Interviewer: The target is a Cro/Cl family transcriptional regulator from Enterobacteriaceae: MSDFPSILREVGLEVVAKATSRTVRQIYKWEKKKTLPRSDFTGETFLAKAIAEASNGRFTEKQILDAAINGRRSTSQEA

The starting binder is a nanobody of 118 residues: QVQLQESGGGLVQAGGSLRLSCAASGYPISDLNVGWYRQAPGKEREFVAAILILDITDYADSVKGRFTISRDNAKNTVYLQMNSLKPEDTAVYYCAAVRYLNPGLRYWGQGTQVTVSS

Backbone model:
């Protein structure tokens, strides 16, 4: 299964930016951190849902959240 | 349906400690992303701490190093250990949960009052 940065690139960074109402710079930030903001995991934002919809069925919301939370695990060891 | 009940609030002197509990029913706590939020009178509710699935934690900068969030799956409960309490920590504390596999709904407890006197 694809990791979170790979999902972003497969959907397309500009497509993700439009779907989530964010700048491409913010999407680069997510790519580098390998995760979504904490707000998506606590139900305050719905970024994974927007990315899933923009993916035209290539990824589900659950697949994106799984990849993103695993990215948090890997990046927490770099600090 | 997820139901949350906070407990453990009260009056404490500055420098003291309290442990808040967020007991869940209707769903396993191990499959919830749980956050603590607080709201002081006349202020907006603010994020305090979260414990996500895989025991990934996050803290607001204002509480980092003083507060610890943890989970006890056997008791279906999330705890917030609050040490070195300050008067500015005075607020109603709320827990909220999102089902990881169905993240569209956020469930809230009714809140517990924490008052820190100088």

Where do they meet?

Designer: On a mostly helical site, spanning target residues R38 to F46 and E61 to S76. The binder's CDR2 covers the target's F41, I69 and nearby arginines, while CDR3 reaches its T42, K62, L65 and D66. Numbering is sequential along each chain, not an antibody scheme. All structures and effects on binding here are computed estimates, not measurements.

Interviewer: Would L to H at position 52, with P to W at 103, be preferred over the start?

Designer: No, the start is predicted to bind far better. L52 in CDR2 rests on the target's F41 and I69, and P103 in CDR3 on its L65. The variant has no reliable pose, so I cannot separate the polar histidine's effect from the bulky tryptophan's.

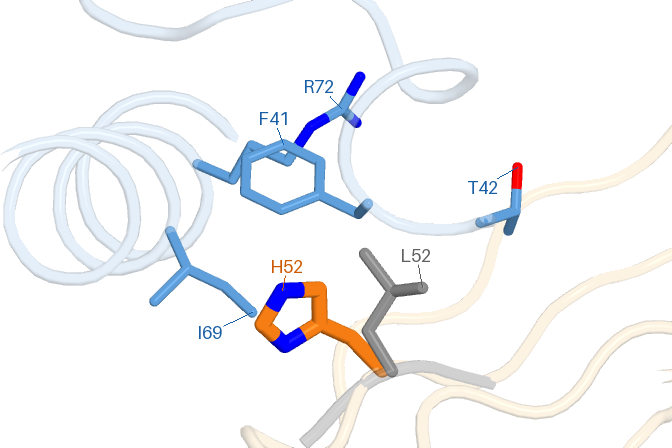
L to H at position 52, laid onto the earlier pose, with the old side chain gray, the new one orange and target residues F41, T42, I69 and R72 blue. These views use one predicted model apiece and draw its polar contacts as dashes; the description keeps to bonds found in a majority of the models.

Interviewer: What does V to L at position 98 do to binding strength?

Designer: Predicted strength drops sharply. V98 in CDR3 sits against the target's T42, and with leucine the binder cannot be placed confidently. Both are hydrophobic, so size or shape probably matters here.

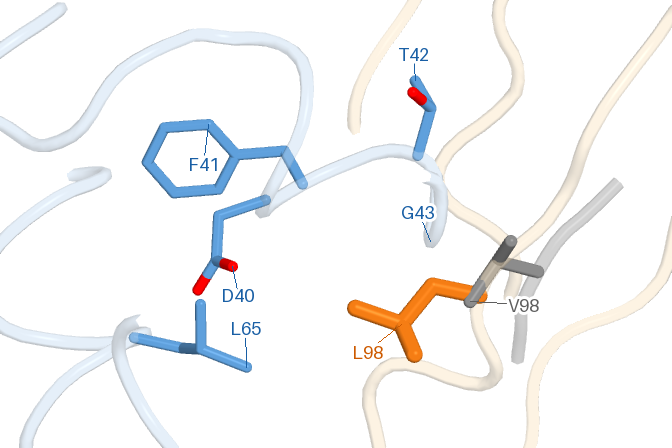
V to L at position 98, with target residues F41, T42 and G43.

Interviewer: Does D to E at position 58, with R to E at 106, hurt or help?

Designer: It hurts badly in the prediction. D58 in CDR2 lies against the target's R38, while R106 in CDR3 only grazes its T42, G43 and E44. No dependable pose remains. A negative charge near E44 could be repelled, but this pair alone cannot establish that.

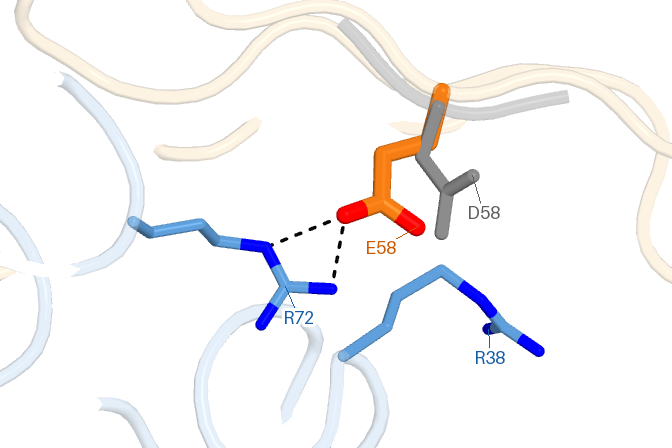
D to E at position 58, with target residues R38 and R72.

Interviewer: Does L to Q at position 101 tend to improve or spoil binding?

Designer: It seems to do neither in the prediction, so leucine stays. L101 in CDR3 hydrogen-bonds through its backbone to the target's K62, which glutamine merely brushes. That bond apparently contributes little.

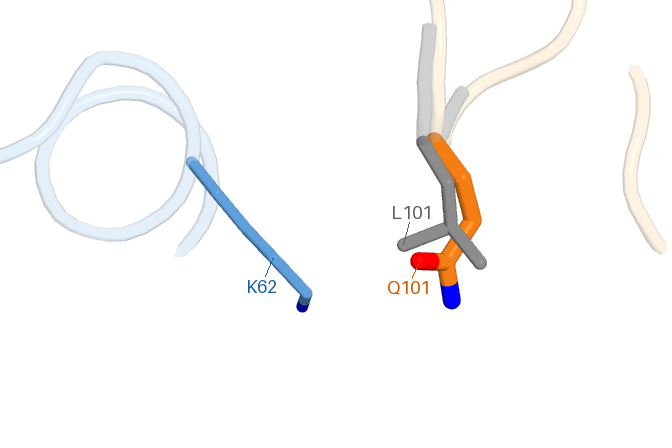
L to Q at position 101, beside target residue K62.

Interviewer: With A to D at position 50, does the binder become less sticky?

Designer: Yes, it is expected to be much less sticky. A50 in CDR2 touches the target's R38. Aspartate might seem a natural partner for arginine, yet no convincing pose emerges. Perhaps the space is too tight for a larger group that must also shed water.

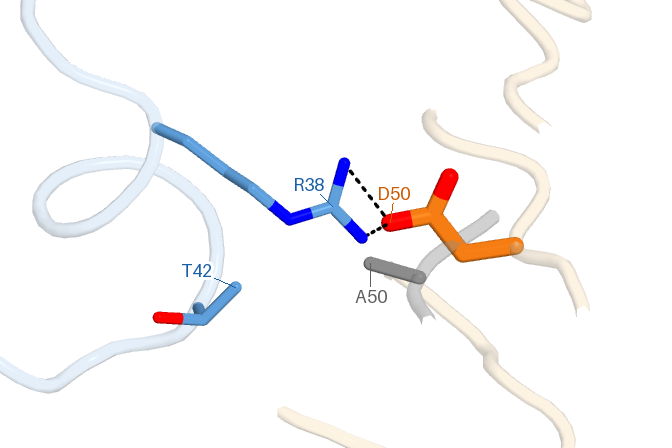
A to D at position 50, with target residues R38 and T42.

Interviewer: Would D to N at position 58, with Y to L at 100, be preferred over the running best?

Designer: No, the running best, still the start, is predicted to bind far better. Asparagine removes a negative charge beside the target's R38. Leucine lacks the hydroxyl of Y100, a CDR3 residue that hydrogen-bonds to the side chain and backbone of target D66. Either loss could matter, and the variant's pose is too uncertain to say more.

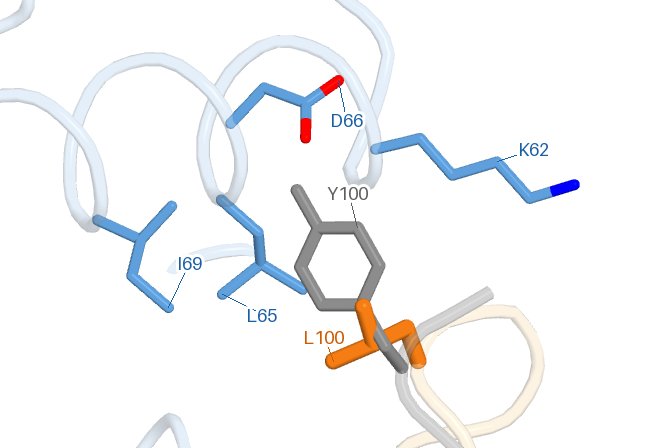
Y to L at position 100, laid onto the earlier pose, with target residues K62, L65, D66 and I69.

Interviewer: What is the impact of D to E at position 58 alone?

Designer: Predicted binding strength increases, making this the running best. Glutamate keeps the contact with target R38 and adds a salt bridge to R72, presumably through its longer reach. Elsewhere, the binder's L54 now meets target I69, and its R106 forms a salt bridge with target E44. This also points to the charge reversal at 106 as the problem in the earlier pair.

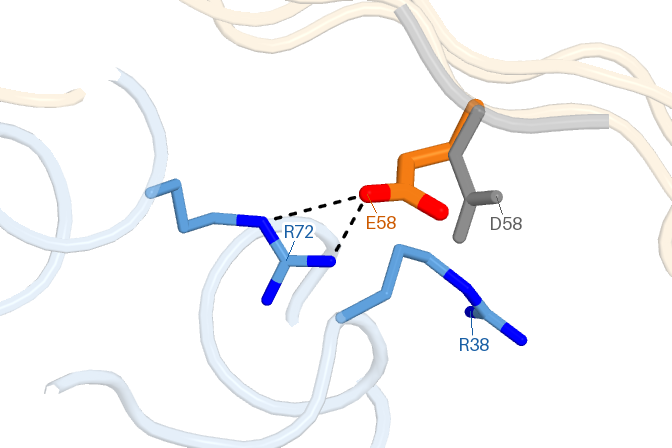
D to E at position 58, with target residues R38 and R72.

Interviewer: Does N to S at position 33, with L to Y at 101, hurt or help?

Designer: It hurts modelled binding greatly. N33 in CDR1 both lies against the target's F41 and hydrogen-bonds to its backbone, whereas serine keeps only the bond. Tyrosine touches target K62, as leucine now does, and adds D66. Lost packing on F41 may be the cost, but neither mutation is isolated.

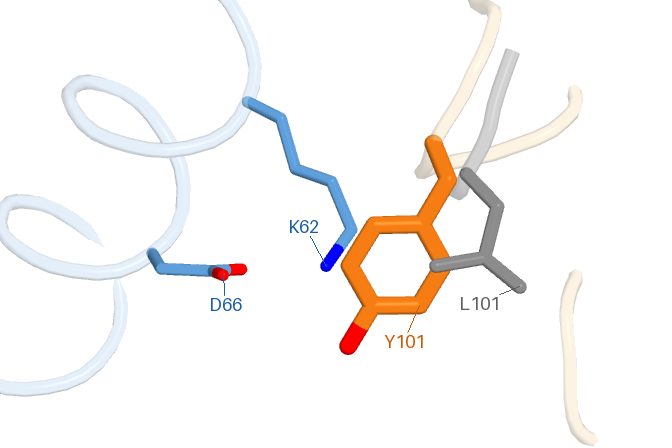
L to Y at position 101, with target residues K62 and D66.

Interviewer: Does L to I at position 52 tend to improve or spoil binding?

Designer: It tends to spoil predicted binding. Both isomers touch the target's F41 and I69, so the contacts do not explain it. Branching closer to the backbone may fit less comfortably.

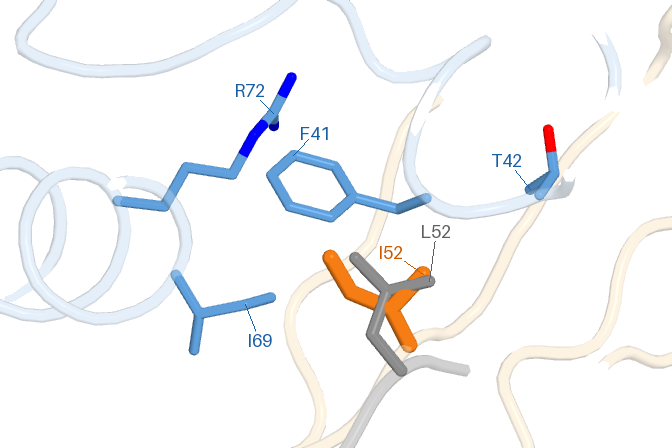
L to I at position 52, with target residues F41, T42, I69 and R72.

Interviewer: With V to Q at position 98 and Y to R at 100, is the binder less sticky?

Designer: Yes, far less by prediction. In the running best, V98 meets target T42, while Y100 leans on target L65 and bonds to D66. The variant has no trustworthy pose. Glutamine may crowd the valine's place, and arginine, though complementary to D66 in charge, may replace the ring poorly.

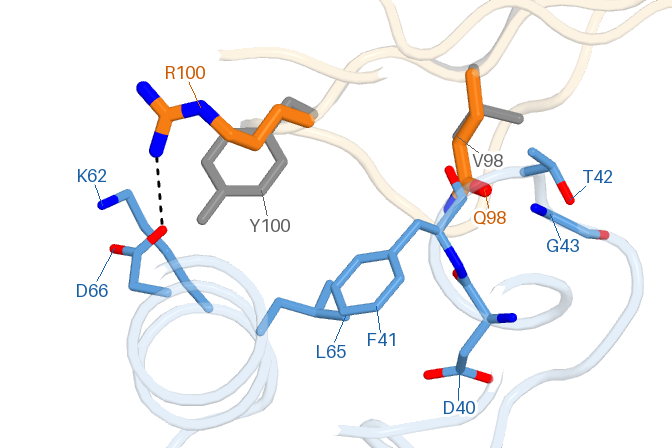
V to Q at position 98 and Y to R at 100, with target residues including T42, L65 and D66.

Interviewer: Would R to Y at position 106 be preferred over the running best?

Designer: No, the running best is computed to bind far better. R106 pairs with the target's E44 and hydrogen-bonds to its T42 backbone. Tyrosine cannot form that salt bridge, which may be why no settled pose appears.

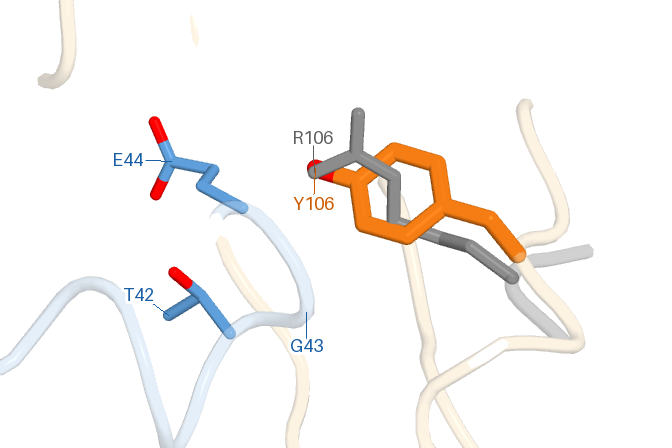
R to Y at position 106, with target residues T42, G43 and E44.

Interviewer: How do L to F at position 54 and I to L at 56 affect binding strength?

Designer: Predicted strength increases, and both join the running best. These CDR2 residues keep their target partners: I69 and R73 for both, plus R72 for position 56. They may fit better over the isoleucine and the arginines' hydrocarbon stems, but the contacts show no cause, and neither mutation can take sole credit.

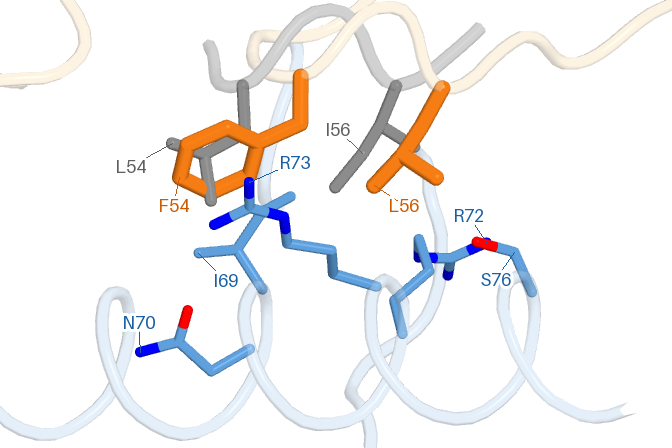
L to F at position 54 and I to L at 56, with target residues including I69, R72 and R73.

Interviewer: Does N to Y at position 33 hurt or help?

Designer: It is predicted to hurt severely. Asparagine fits against the target's F41 and bonds to its backbone, while tyrosine leaves the binder without a reliable placement. The ring is plausibly too large there.

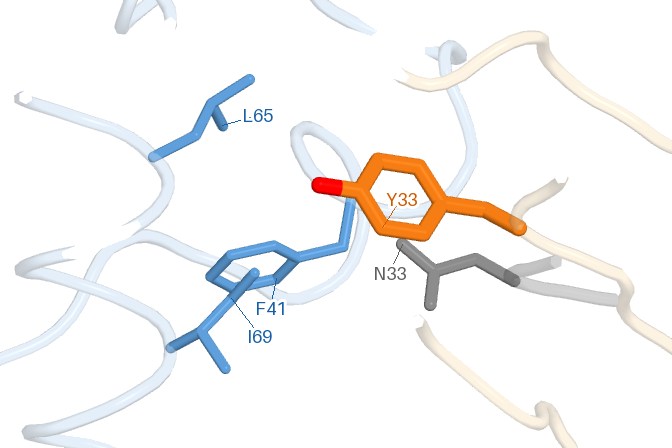
N to Y at position 33, with target residues F41, L65 and I69.

Interviewer: Does P to R at position 103 tend to improve or spoil binding?

Designer: It improves predicted binding and is carried forward. Proline touches only the target's L65. Arginine keeps that contact, lies against F41 and F46, forms salt bridges with D40 and E61, and hydrogen-bonds to the backbones of D40 and T45. Its long stem and charged tip seem to suit this mix of hydrophobic and acidic residues. The binder's Y100 also gains packing and a backbone hydrogen bond with target L65, and its A50 regains contact with target R38.

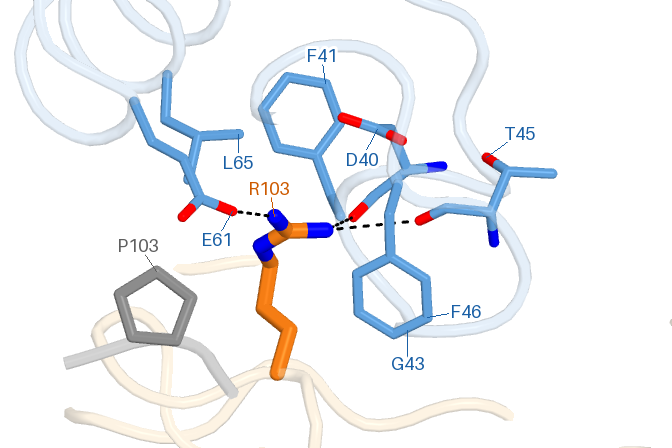
P to R at position 103, with target residues D40, F41, T45, F46, E61 and L65.

Interviewer: With F to Y at position 54, does the binder become less sticky?

Designer: No, it is modelled as about equally sticky, so phenylalanine stays. Either ring covers the target's I69 and R73, and the hydroxyl appears to add nothing.

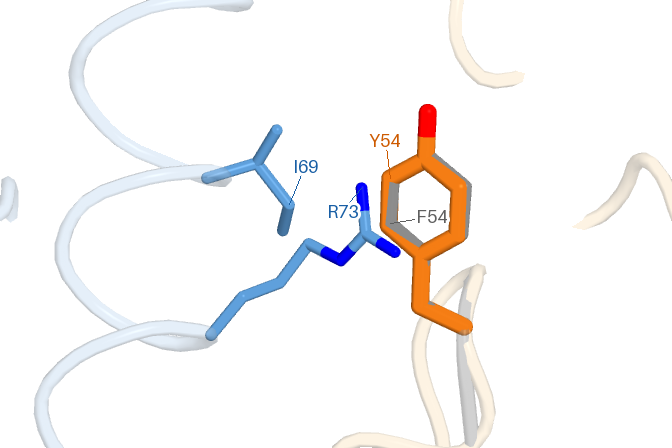
F to Y at position 54, with target residues I69 and R73.

Interviewer: Would R to G at position 106 be preferred over the running best?

Designer: No, the running best is expected to bind far better. Glycine gives up the bonds to target E44 and T42 and makes no lasting contact. The binder's R103 also loses its salt bridge to D40, its packing on F41 and its bond to T45, suggesting that R106 helps hold CDR3 in place.

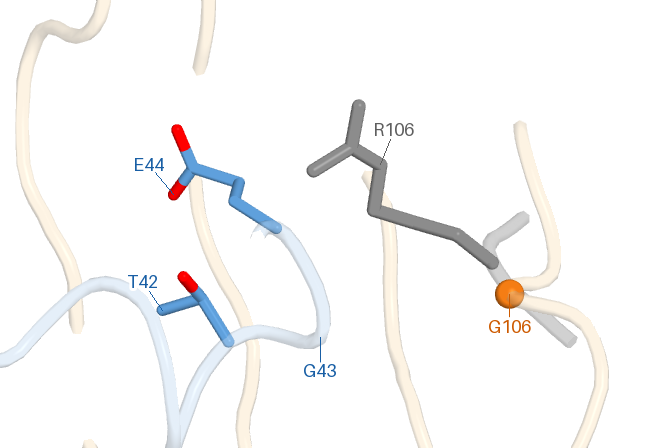
R to G at position 106, with target residues T42, G43 and E44.

Interviewer: What is the impact of L to F at position 56 with R to M at 106?

Designer: Predicted binding strength falls steeply. F56 keeps leucine's target partners. Methionine touches target G43 and E44 but lacks arginine's salt bridge and hydrogen bond. The binder's E58 gains a salt bridge to target R38, while its L52 loses target I69 and its Y100 loses target L65. Losing R106 is the likelier cause, given the other trials there, though F56 may contribute.

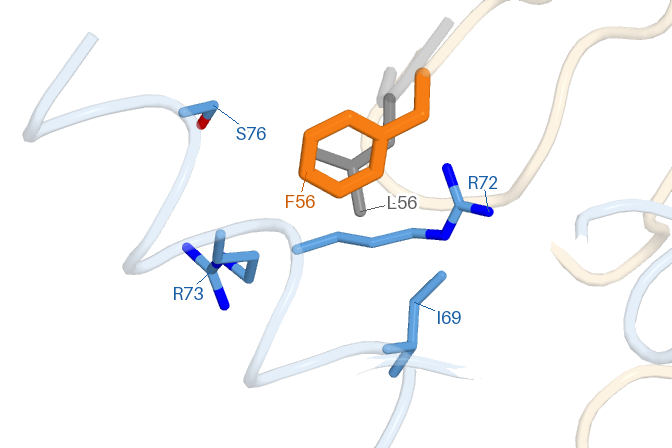
L to F at position 56, with target residues I69, R72, R73 and S76.

Interviewer: Which design is best overall?

Designer: The one combining L to F at position 54, I to L at 56, D to E at 58 and P to R at 103. It is predicted to bind far better than the start, with a confidently modelled interface.

Its sequence is: QVQLQESGGGLVQAGGSLRLSCAASGYPISDLNVGWYRQAPGKEREFVAAILIFDLTEYADSVKGRFTISRDNAKNTVYLQMNSLKPEDTAVYYCAAVRYLNRGLRYWGQGTQVTVSS

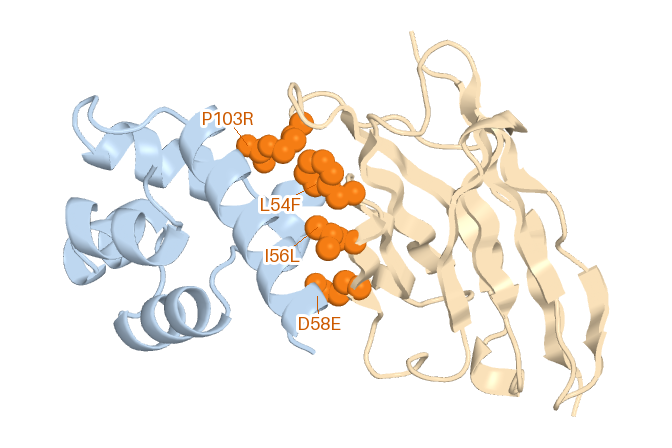
The final complex, with the target pale blue, the binder pale orange and the side chains that differ from the start as orange spheres.

Interviewer: So what does this target want from a binder?

Designer: The predictions favor long charged side chains that reach opposite charges: binder R103 for target D40 and E61, binder R106 for target E44, and binder E58 for target R72. They also favor a hydrophobic CDR2 over the target's I69, with leucine at 52 and the pairing of an aromatic ring at 54 with leucine at 56. The best design retains N33 against target F41, V98 against target T42 and Y100 against target L65 and D66, although Y100 is never changed alone. Binder position 101 tolerates glutamine.

The predictions argue against replacing R106, putting aspartate at 50, or enlarging the binder's compact residues at 33 and 98. Even conservative swaps, such as isoleucine at 52 or leucine at 98, lower predicted binding, so shape appears to matter alongside chemistry.